# A nanobody against a Patescibacteria peptidase A2 domain protein

The target was a peptidase A2 domain-containing protein from the Patescibacteria group, and the sequence used may represent just one of its domains.

Target sequence: MKFPYLKQPNLLNPQQPWISRPIIPIRISHKNNSLNISALIDSGADFCLFHSEIGRRLDIEIEKGKTLKFFGIEGSPINAHLHLVKIQVIDIDHSVTIPIAFTESPGVVAILGQLGFFDNFRIKFEKDRNIIEVTPVKRK

The binder was a nanobody of 113 residues, numbered here sequentially along the chain rather than by an antibody scheme.

Starting nanobody: EVQLVESGGGVVQPGGSLRLSCVASRILSRLSARAWYRQTPGNQRDWLATITNGGATGYADSVKGRFTVSRDNAKNTVYLQMNSLRPEDTALYYCRDTLFLYWGQGTLVTVSS

In silico complex, binder last:
């Protein structure tokens, strides 16, 4: 399935007010709750990392997940709680349950990282053509 | 359930101005940005401008300097001020939440002499 890159505000540099990022539409589900959200595909992230507000909208009891602590690119500690969440890339008839770390860190919105997401999907980045190709793979 | 409602579209002469509004039916996340798009018949929706909850803005080259996006968070409202309008700005204008993937129904802008 092919998706365009999306324009996103550049929060770190107002003089370059937007950048194109590999952001895709996903459906996320937990028990009987689901949401459609935009998520960044980030091959440099070890984990799928979402802001806890997204988890709370799924009625996830964030604090009951296994605690993780790791460091962002600046060396600042990031505390997170791990939960299993079902995801579906919109327009792909394929759902997977993956671990998602939820954090209160203000710099995090929704990031799809190596563990879980790249384990289950082949990604082709063609930024010059404005195309991200997402293909489910059989891993388990 | 969140609804986004665009308003302020209409007919205007070239060189004129319009102000569009996008109202959310309830408070959206501070994580969200709000974006404006436009669509002409037979084409995909073109991104125009985005504003973050904190007020940082970005514009497409085709509208930079002519269009200004602003927000009033107390009213859950985002505005698009469109100046120096041209016939090629004639389109259906949409508002979108960039995190939760909500669209409005659109408001029509017609620029003709």
């Amino acid at each position: 399935m092919k998706f365009p890159y999306l324009k996103q505000p550049n929060l770190l540099n107002p003089q370059q007010p937007w950048i194109s990022r590999p952001i895709i539409p996903i459906r996320i589900s937990h028990k009987n709750n689901s949401l459609n959200i935009s998520a960044l595909i980030d091959s440099g992230a070890d984990f799928c990392l979402f802001h806890s507000e997204i988890g709370r909208r799924l009625d996830i009891e964030i604090e009951k997940g296994k605690t993780l602590k790791f460091f962002g690119i600046e060396g600042s500690p990031i505390n997170a709680h791990l939960h299993l969440v079902k995801i579906q890339v919109i327009d792909i008839d394929h759902s997977v349950t993956i671990p998602i770390a939820f954090t209160e860190s203000p710099g995090v919105v929704a990031i799809l990282g190596q563990l879980g997401f790249f384990d289950n999907f082949r990604i082709k980045f063609e930024k010059d053509r404005n195309i991200i190709e997402v293909t489910p793979v059989k891993r388990k | 359930e969140v609804q986004l409602v665009e308003s302020g579209g209409g007919v205007v002469q070239p060189g004129g101005s319009l102000r569009l509004s996008c109202v959310a039916s309830r408070i959206l996340s501070r994580l969200s940005a709000r974006a404006w798009y436009r669509q002409t018949p037979g084409n995909q929706r073109d991104w125009l401008a985005t504003i973050t909850n904190g007020g940082a803005t970005g514009y497409a080259d085709s509208v930079k300097g002519r269009f200004t996006v602003s927000r009033d968070n107390a009213k859950n409202t985002v505005y698009l001020q469109m100046n120096s309008l041209r016939p090629e700005d004639t389109a259906l204008y949409y508002c979108r939440d960039t995190l939760f993937l909500y669209w409005g129904q659109g408001t029509l802008v017609t620029v003709s002499s």

The site on the target included a strand running from L35 to S38, with P25 nearby, and a helical surface bearing E53, I54 and R57, near H51 and V109. It extended to an N-terminal stretch containing K7, Q8, P9 and W18. At the outset, the nanobody's CDR3 lay along the strand, CDR1 met the helix, and CDR2 and framework residue W47 faced the N-terminal stretch.

All structures and binding effects described here were computed, not measured in a laboratory. Each candidate was made from the best design so far, called the parent, and compared with it.

## CDR1 and CDR3 at the helix

The binder bearing L28M in CDR1 and F100Y in CDR3 was predicted to outperform the starting design. L28 had only grazed the target's R57, and M28 made no lasting contact. F100 had rested against the target's L35, I37 and R57, whereas Y100 lay against I37, I54 and R57 and hydrogen-bonded to E53. The binder's L101 also gained a main-chain hydrogen bond with the target's N36. Tyrosine keeps the ring while adding a hydroxyl suited to a carboxylate, which is a plausible explanation, although neither change was tested alone. Both were carried forward.

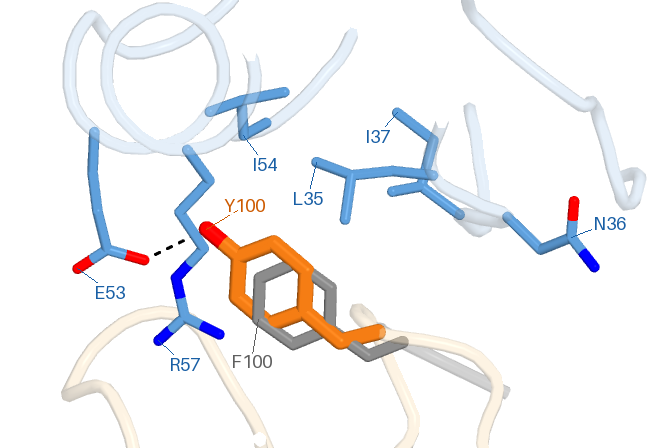
F100Y beside target residues L35, I37, E53, I54 and R57, with the old side chain gray, the new one orange and the target's residues blue. Throughout, dashed lines are the polar contacts of just the one model drawn; the text follows the consensus of the predictions, so the two can differ.

The affinity of the L31F variant, changed in CDR1, was estimated to be far lower than the parent's. Leucine had nestled against the target's H51, E53 and V109, and with phenylalanine the nanobody could not be placed reliably. A rigid ring may have been too bulky for that space.

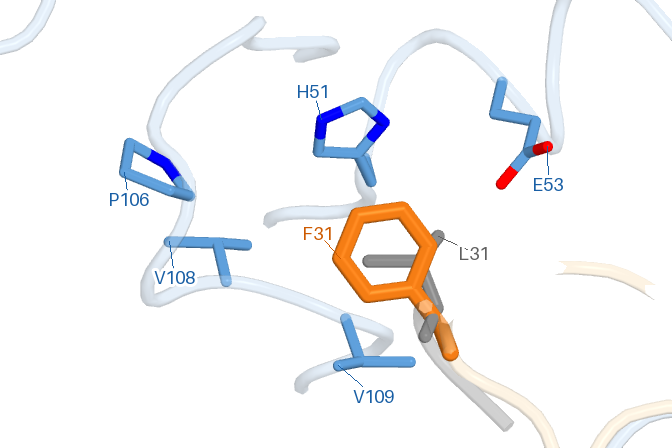
L31F with target residues H51, E53, V108 and V109.

For T57M in CDR2 together with Y100W, predicted affinity was much lower. The binder's T57 had merely brushed the target's P9 and P17, while Y100 had been closely engaged with the helix. Tryptophan is larger and lacks the hydroxyl that bonded to E53, which makes it the likelier cause, but no dependable complex emerged and the two changes could not be separated.

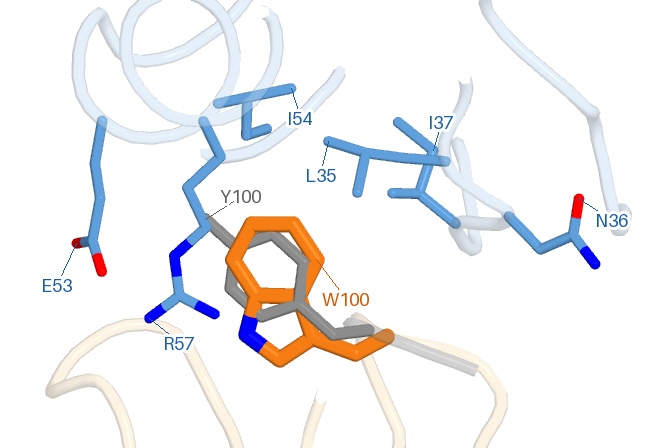
Y100W with target residues I37, E53, I54 and R57.

The binder bearing L31M was predicted to fall far short of the parent. Methionine is hydrophobic and close to leucine in volume, yet it gave no convincing binding mode. Bulk alone therefore seemed an incomplete explanation, and leucine's branched shape may have mattered against the target's H51, E53 and V109.

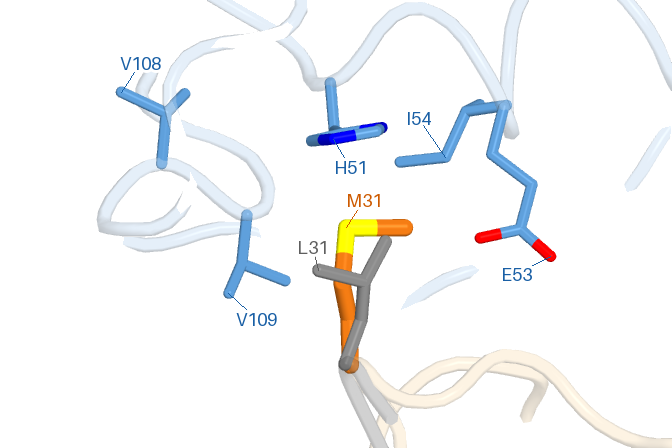
L31M with target residues H51, E53, I54 and V109.

The S29Y variant, also changed in CDR1, had an estimated affinity well below the parent's. Serine had hydrogen-bonded to the target's E53, and with tyrosine the binder's placement became uncertain. Both have a hydroxyl, but tyrosine holds it much farther from the backbone, probably too far to make the same bond.

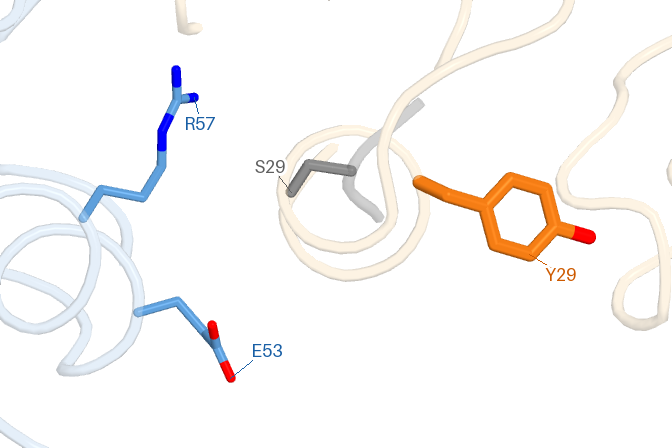
S29Y with target residues E53 and R57.

With L99S and Y100N, both in CDR3, computed affinity dropped sharply. L99 had paired its main chain with the target's S38 and leaned on I54 and V109, next to the surface covered by Y100. The variant had no reliable model. Two small polar residues presumably left much of this hydrophobic patch uncovered, though each one's share is unknown.

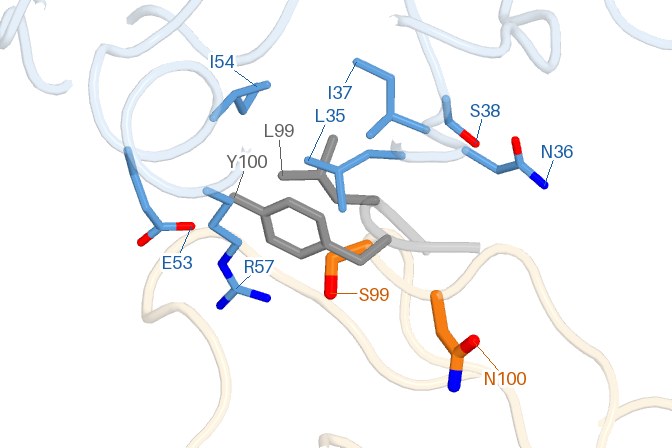
L99S and Y100N laid onto the parent's pose, with target residues I37, S38, E53, I54 and R57.

The binder bearing S29I was predicted to do much worse than the parent, and its position on the target was unresolved. Isoleucine cannot offer a side-chain hydrogen bond, so it would have put a branched hydrocarbon where the target's E53 had found a polar partner.

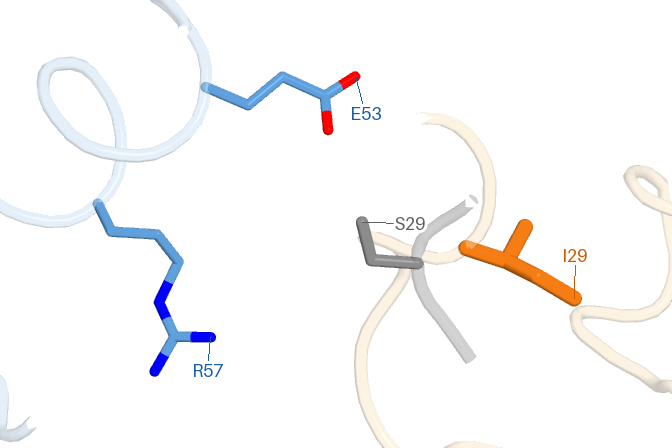
S29I with target residues E53 and R57.

The L31P variant's affinity was estimated to be far below the parent's, again without a trustworthy complex. Proline would not be expected to reach the target's H51, E53 and V109 as leucine had, and its constrained backbone could have reshaped CDR1.

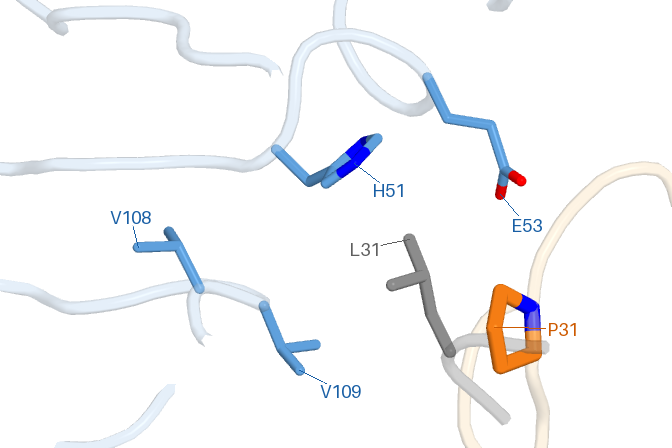
L31P laid onto the parent's pose, with target residues H51, E53, V108 and V109.

For S29N, predicted affinity was much lower, and no clear binding mode was found. Asparagine can donate a hydrogen bond, so polarity alone was apparently insufficient. Taken with tyrosine and isoleucine, this suggested that the contact with the target's E53 needed serine's small size and short reach.

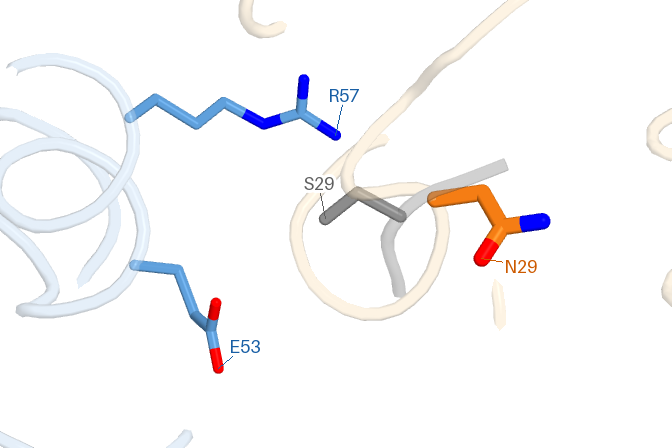
S29N with target residues E53 and R57.

## The proline loop, the strand and the helix

The binder bearing T52F in CDR2 and T98N in CDR3 was predicted to underperform the parent by a wide margin. T52 had sat against the target's P9, and T98 had made a hydrogen bond to S38 through the backbone. The variant could not be docked with confidence. A phenyl ring might have crowded the proline, but an effect of asparagine could not be excluded.

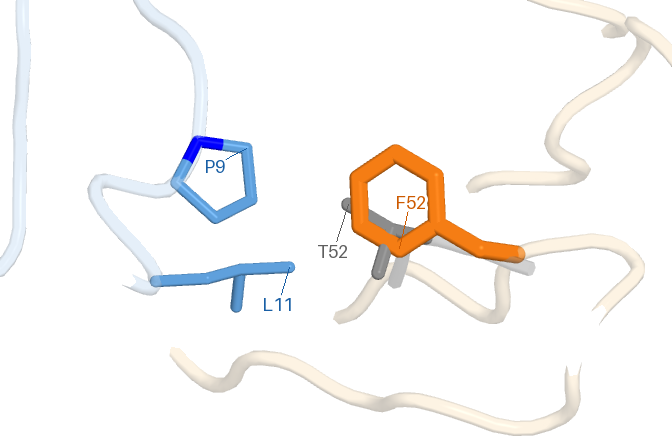
T52F with target residues P9 and L11.

The affinity of the variant with Y100D and L101I was estimated to be lower than the parent's. L101 had covered the target's P25, N36, I37 and S38, with a main-chain bond to N36. No reliable structure showed what replaced these contacts. Aspartate would have removed the ring and brought negative charge near the target's E53, while isoleucine's branching near the backbone may have altered the fit along the strand.

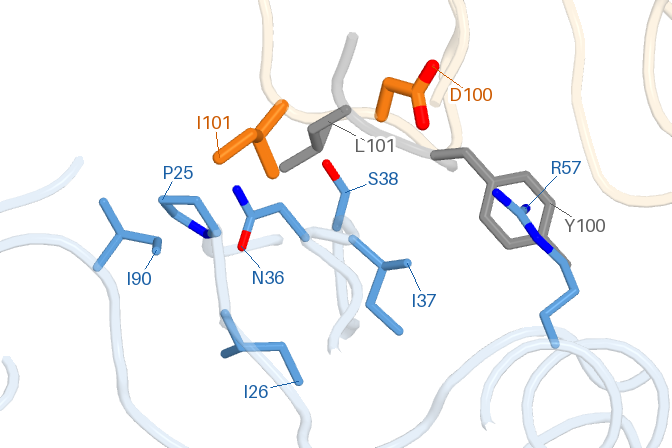
Y100D and L101I with target residues P25, N36, I37, S38 and R57.

With L31Y and Y100R, computed affinity was far lower, and the complex was poorly defined. Tyrosine put a ring at position 31, where phenylalanine alone had already been unfavorable. Arginine at 100 might have paired with the target's E53, but it would also have approached the like-charged R57. Either change could have been responsible.

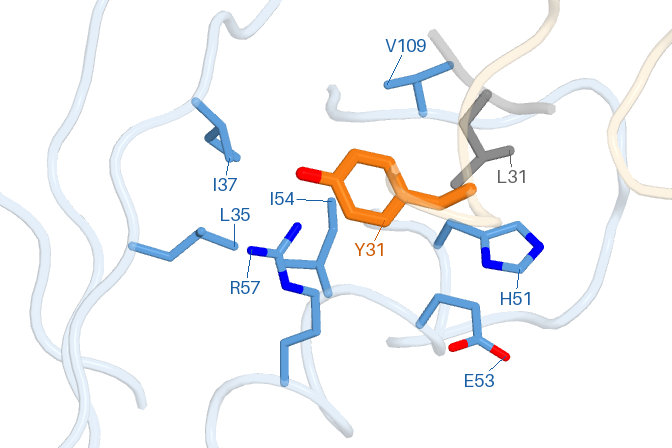
L31Y and Y100R, with the tyrosine at 31 shown among target residues H51, E53, I54, R57 and V109.

## The N-terminal stretch

The binder bearing A33W in CDR1 and Y59V in CDR2 was predicted to outperform the parent by a large margin. A33 had made no persistent contact, whereas W33 lay against the target's Q8 and P9. Position 59 stayed peripheral, with tyrosine skimming the target's W18 and valine skimming P17 and W18. Elsewhere, Y100 picked up contact with L35, and L101 lost its main-chain bond to N36. A broad indole suits the face of a proline, so the added surface is the likeliest explanation, although the changes were not isolated. Both entered the new parent.

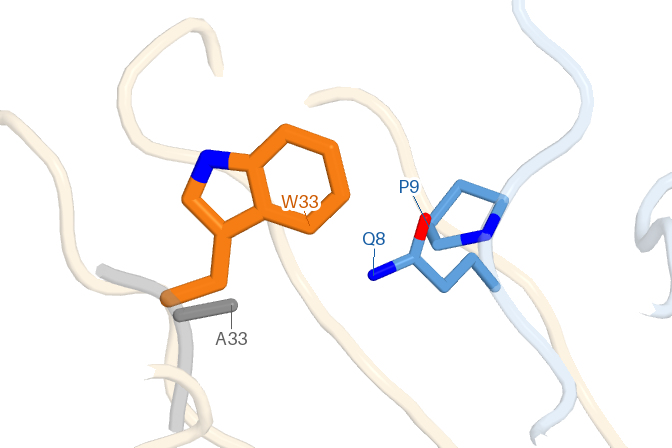
A33W with target residues Q8 and P9.

## CDR3 along the strand

The L101N variant's affinity was estimated to be close to the parent's. Asparagine gave up leucine's packing against the target's P25, N36, I37 and S38 and instead hydrogen-bonded to S38. The polar contact seemed to make up for the hydrophobic ones, but with no clear gain the parent kept its leucine.

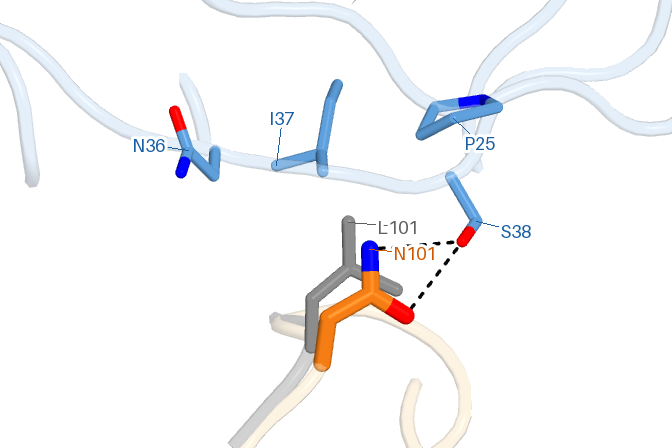
L101N with target residues P25, N36, I37 and S38.

For L99F with L101R, predicted affinity was lower. F99 kept the main-chain bond to the target's S38 and the contacts with I54 and V109, and spread onto I37, S38 and A110. R101 still touched P25 and I37 and hydrogen-bonded to S38. Meanwhile, the binder's L31 gained contact with I54, but Y100 lost both L35 and I54. The larger neighbors may have displaced the tyrosine, at a cost that the new contacts did not repay.

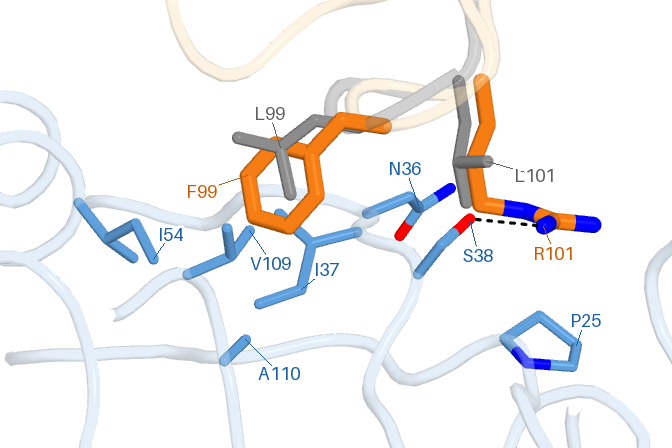
L99F and L101R with target residues P25, I37, S38, I54, V109 and A110.

The binder bearing T98D was predicted to outperform the parent. Aspartate retained threonine's backbone hydrogen bond to the target's S38, and the only other difference was that L99 lost contact with I54. The contacts do not explain this gain, but it belonged to a single change, and D98 was carried forward.

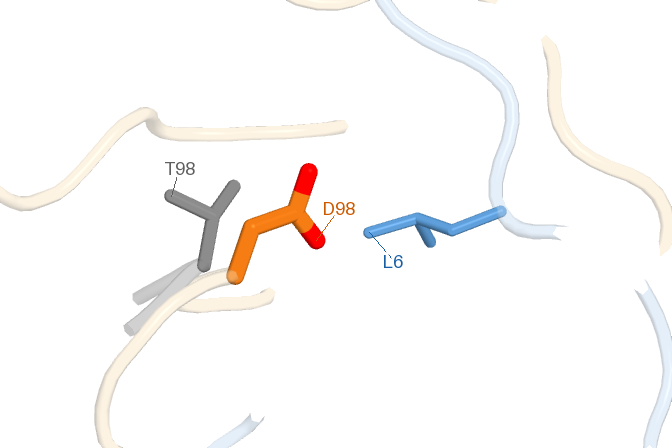
T98D with target residue L6.

## CDR1 and CDR3 across the site

The affinity of the variant with S29N and W33E was estimated to be far lower than the parent's. E33 hydrogen-bonded to the target's Q8 but lost tryptophan's packing against Q8 and P9, while N29 made only glancing contact with E53 and R57. The binder's R30 formed a salt bridge with E53, but L31 lost contact with that glutamate, and Y100 lost both its bond to E53 and its contact with I54. The new polar interactions apparently could not offset these losses. Since S29N alone had been damaging in an earlier parent, the cost of W33E remained uncertain.

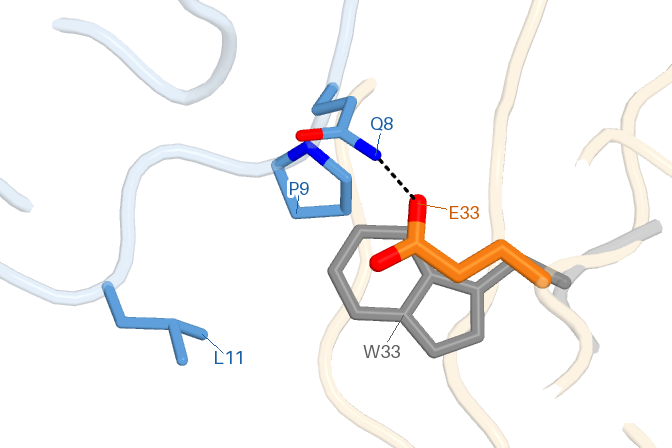
W33E with target residues Q8, P9 and L11.

With L31R and Y100V, computed affinity was much lower, and no credible complex was obtained. In this parent, L31 rested against the target's H51 and E53, while Y100 covered L35, I37, I54 and R57 and hydrogen-bonded to E53 and R57. Valine could supply neither that reach nor those bonds, and arginine was probably a poor match for leucine's space despite the nearby glutamate. Neither change was kept.

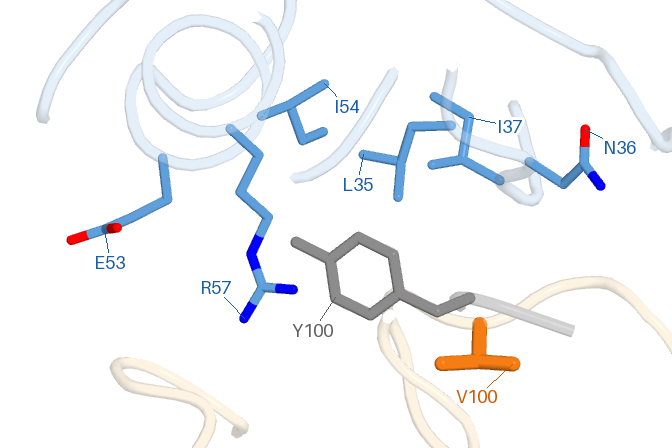
Y100V with target residues L35, I37, E53, I54 and R57.

## What the target wants from a binder

The best design was the T98D candidate, which carried L28M, A33W, Y59V, T98D and F100Y. It had a confidently modelled interface and was predicted to bind far better than the starting nanobody.

Final nanobody: EVQLVESGGGVVQPGGSLRLSCVASRIMSRLSWRAWYRQTPGNQRDWLATITNGGATGVADSVKGRFTVSRDNAKNTVYLQMNSLRPEDTALYYCRDDLYLYWGQGTLVTVSS

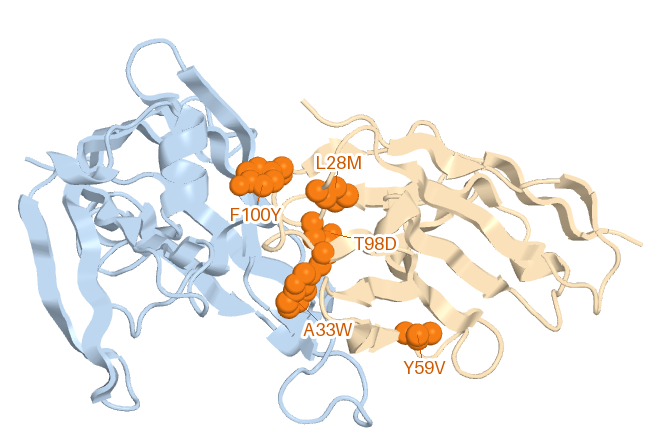
The final complex, with the target pale blue, the binder pale orange and the side chains that differ from the start as orange spheres.

At the target's helix, the predictions favored a small hydroxyl donor, S29, facing E53, and a branched hydrophobe, L31, against H51 and E53. They also favored Y100, whose ring covered the hydrophobic patch while the residue hydrogen-bonded to E53 and R57. Every candidate that replaced this tyrosine fared worse, although each carried a second change.

Along the target's strand, the models favored backbone hydrogen bonds from binder positions 98 and 99 to S38, with aspartate at 98 and leucine at 99. Position 101 accepted either leucine's packing or asparagine's hydrogen bond. At the N-terminal stretch, they favored a broad aromatic at 33 against Q8 and P9, alongside the binder's T50 and T52 on P9 and W47 on K7 and W18. M28 and V59 were retained with little or no contact, and their own value was not established.

The predictions argued against replacing S29 or L31, even conservatively, against enlarging both neighbors of Y100 together, and against adding contacts at the expense of those around E53 and I54.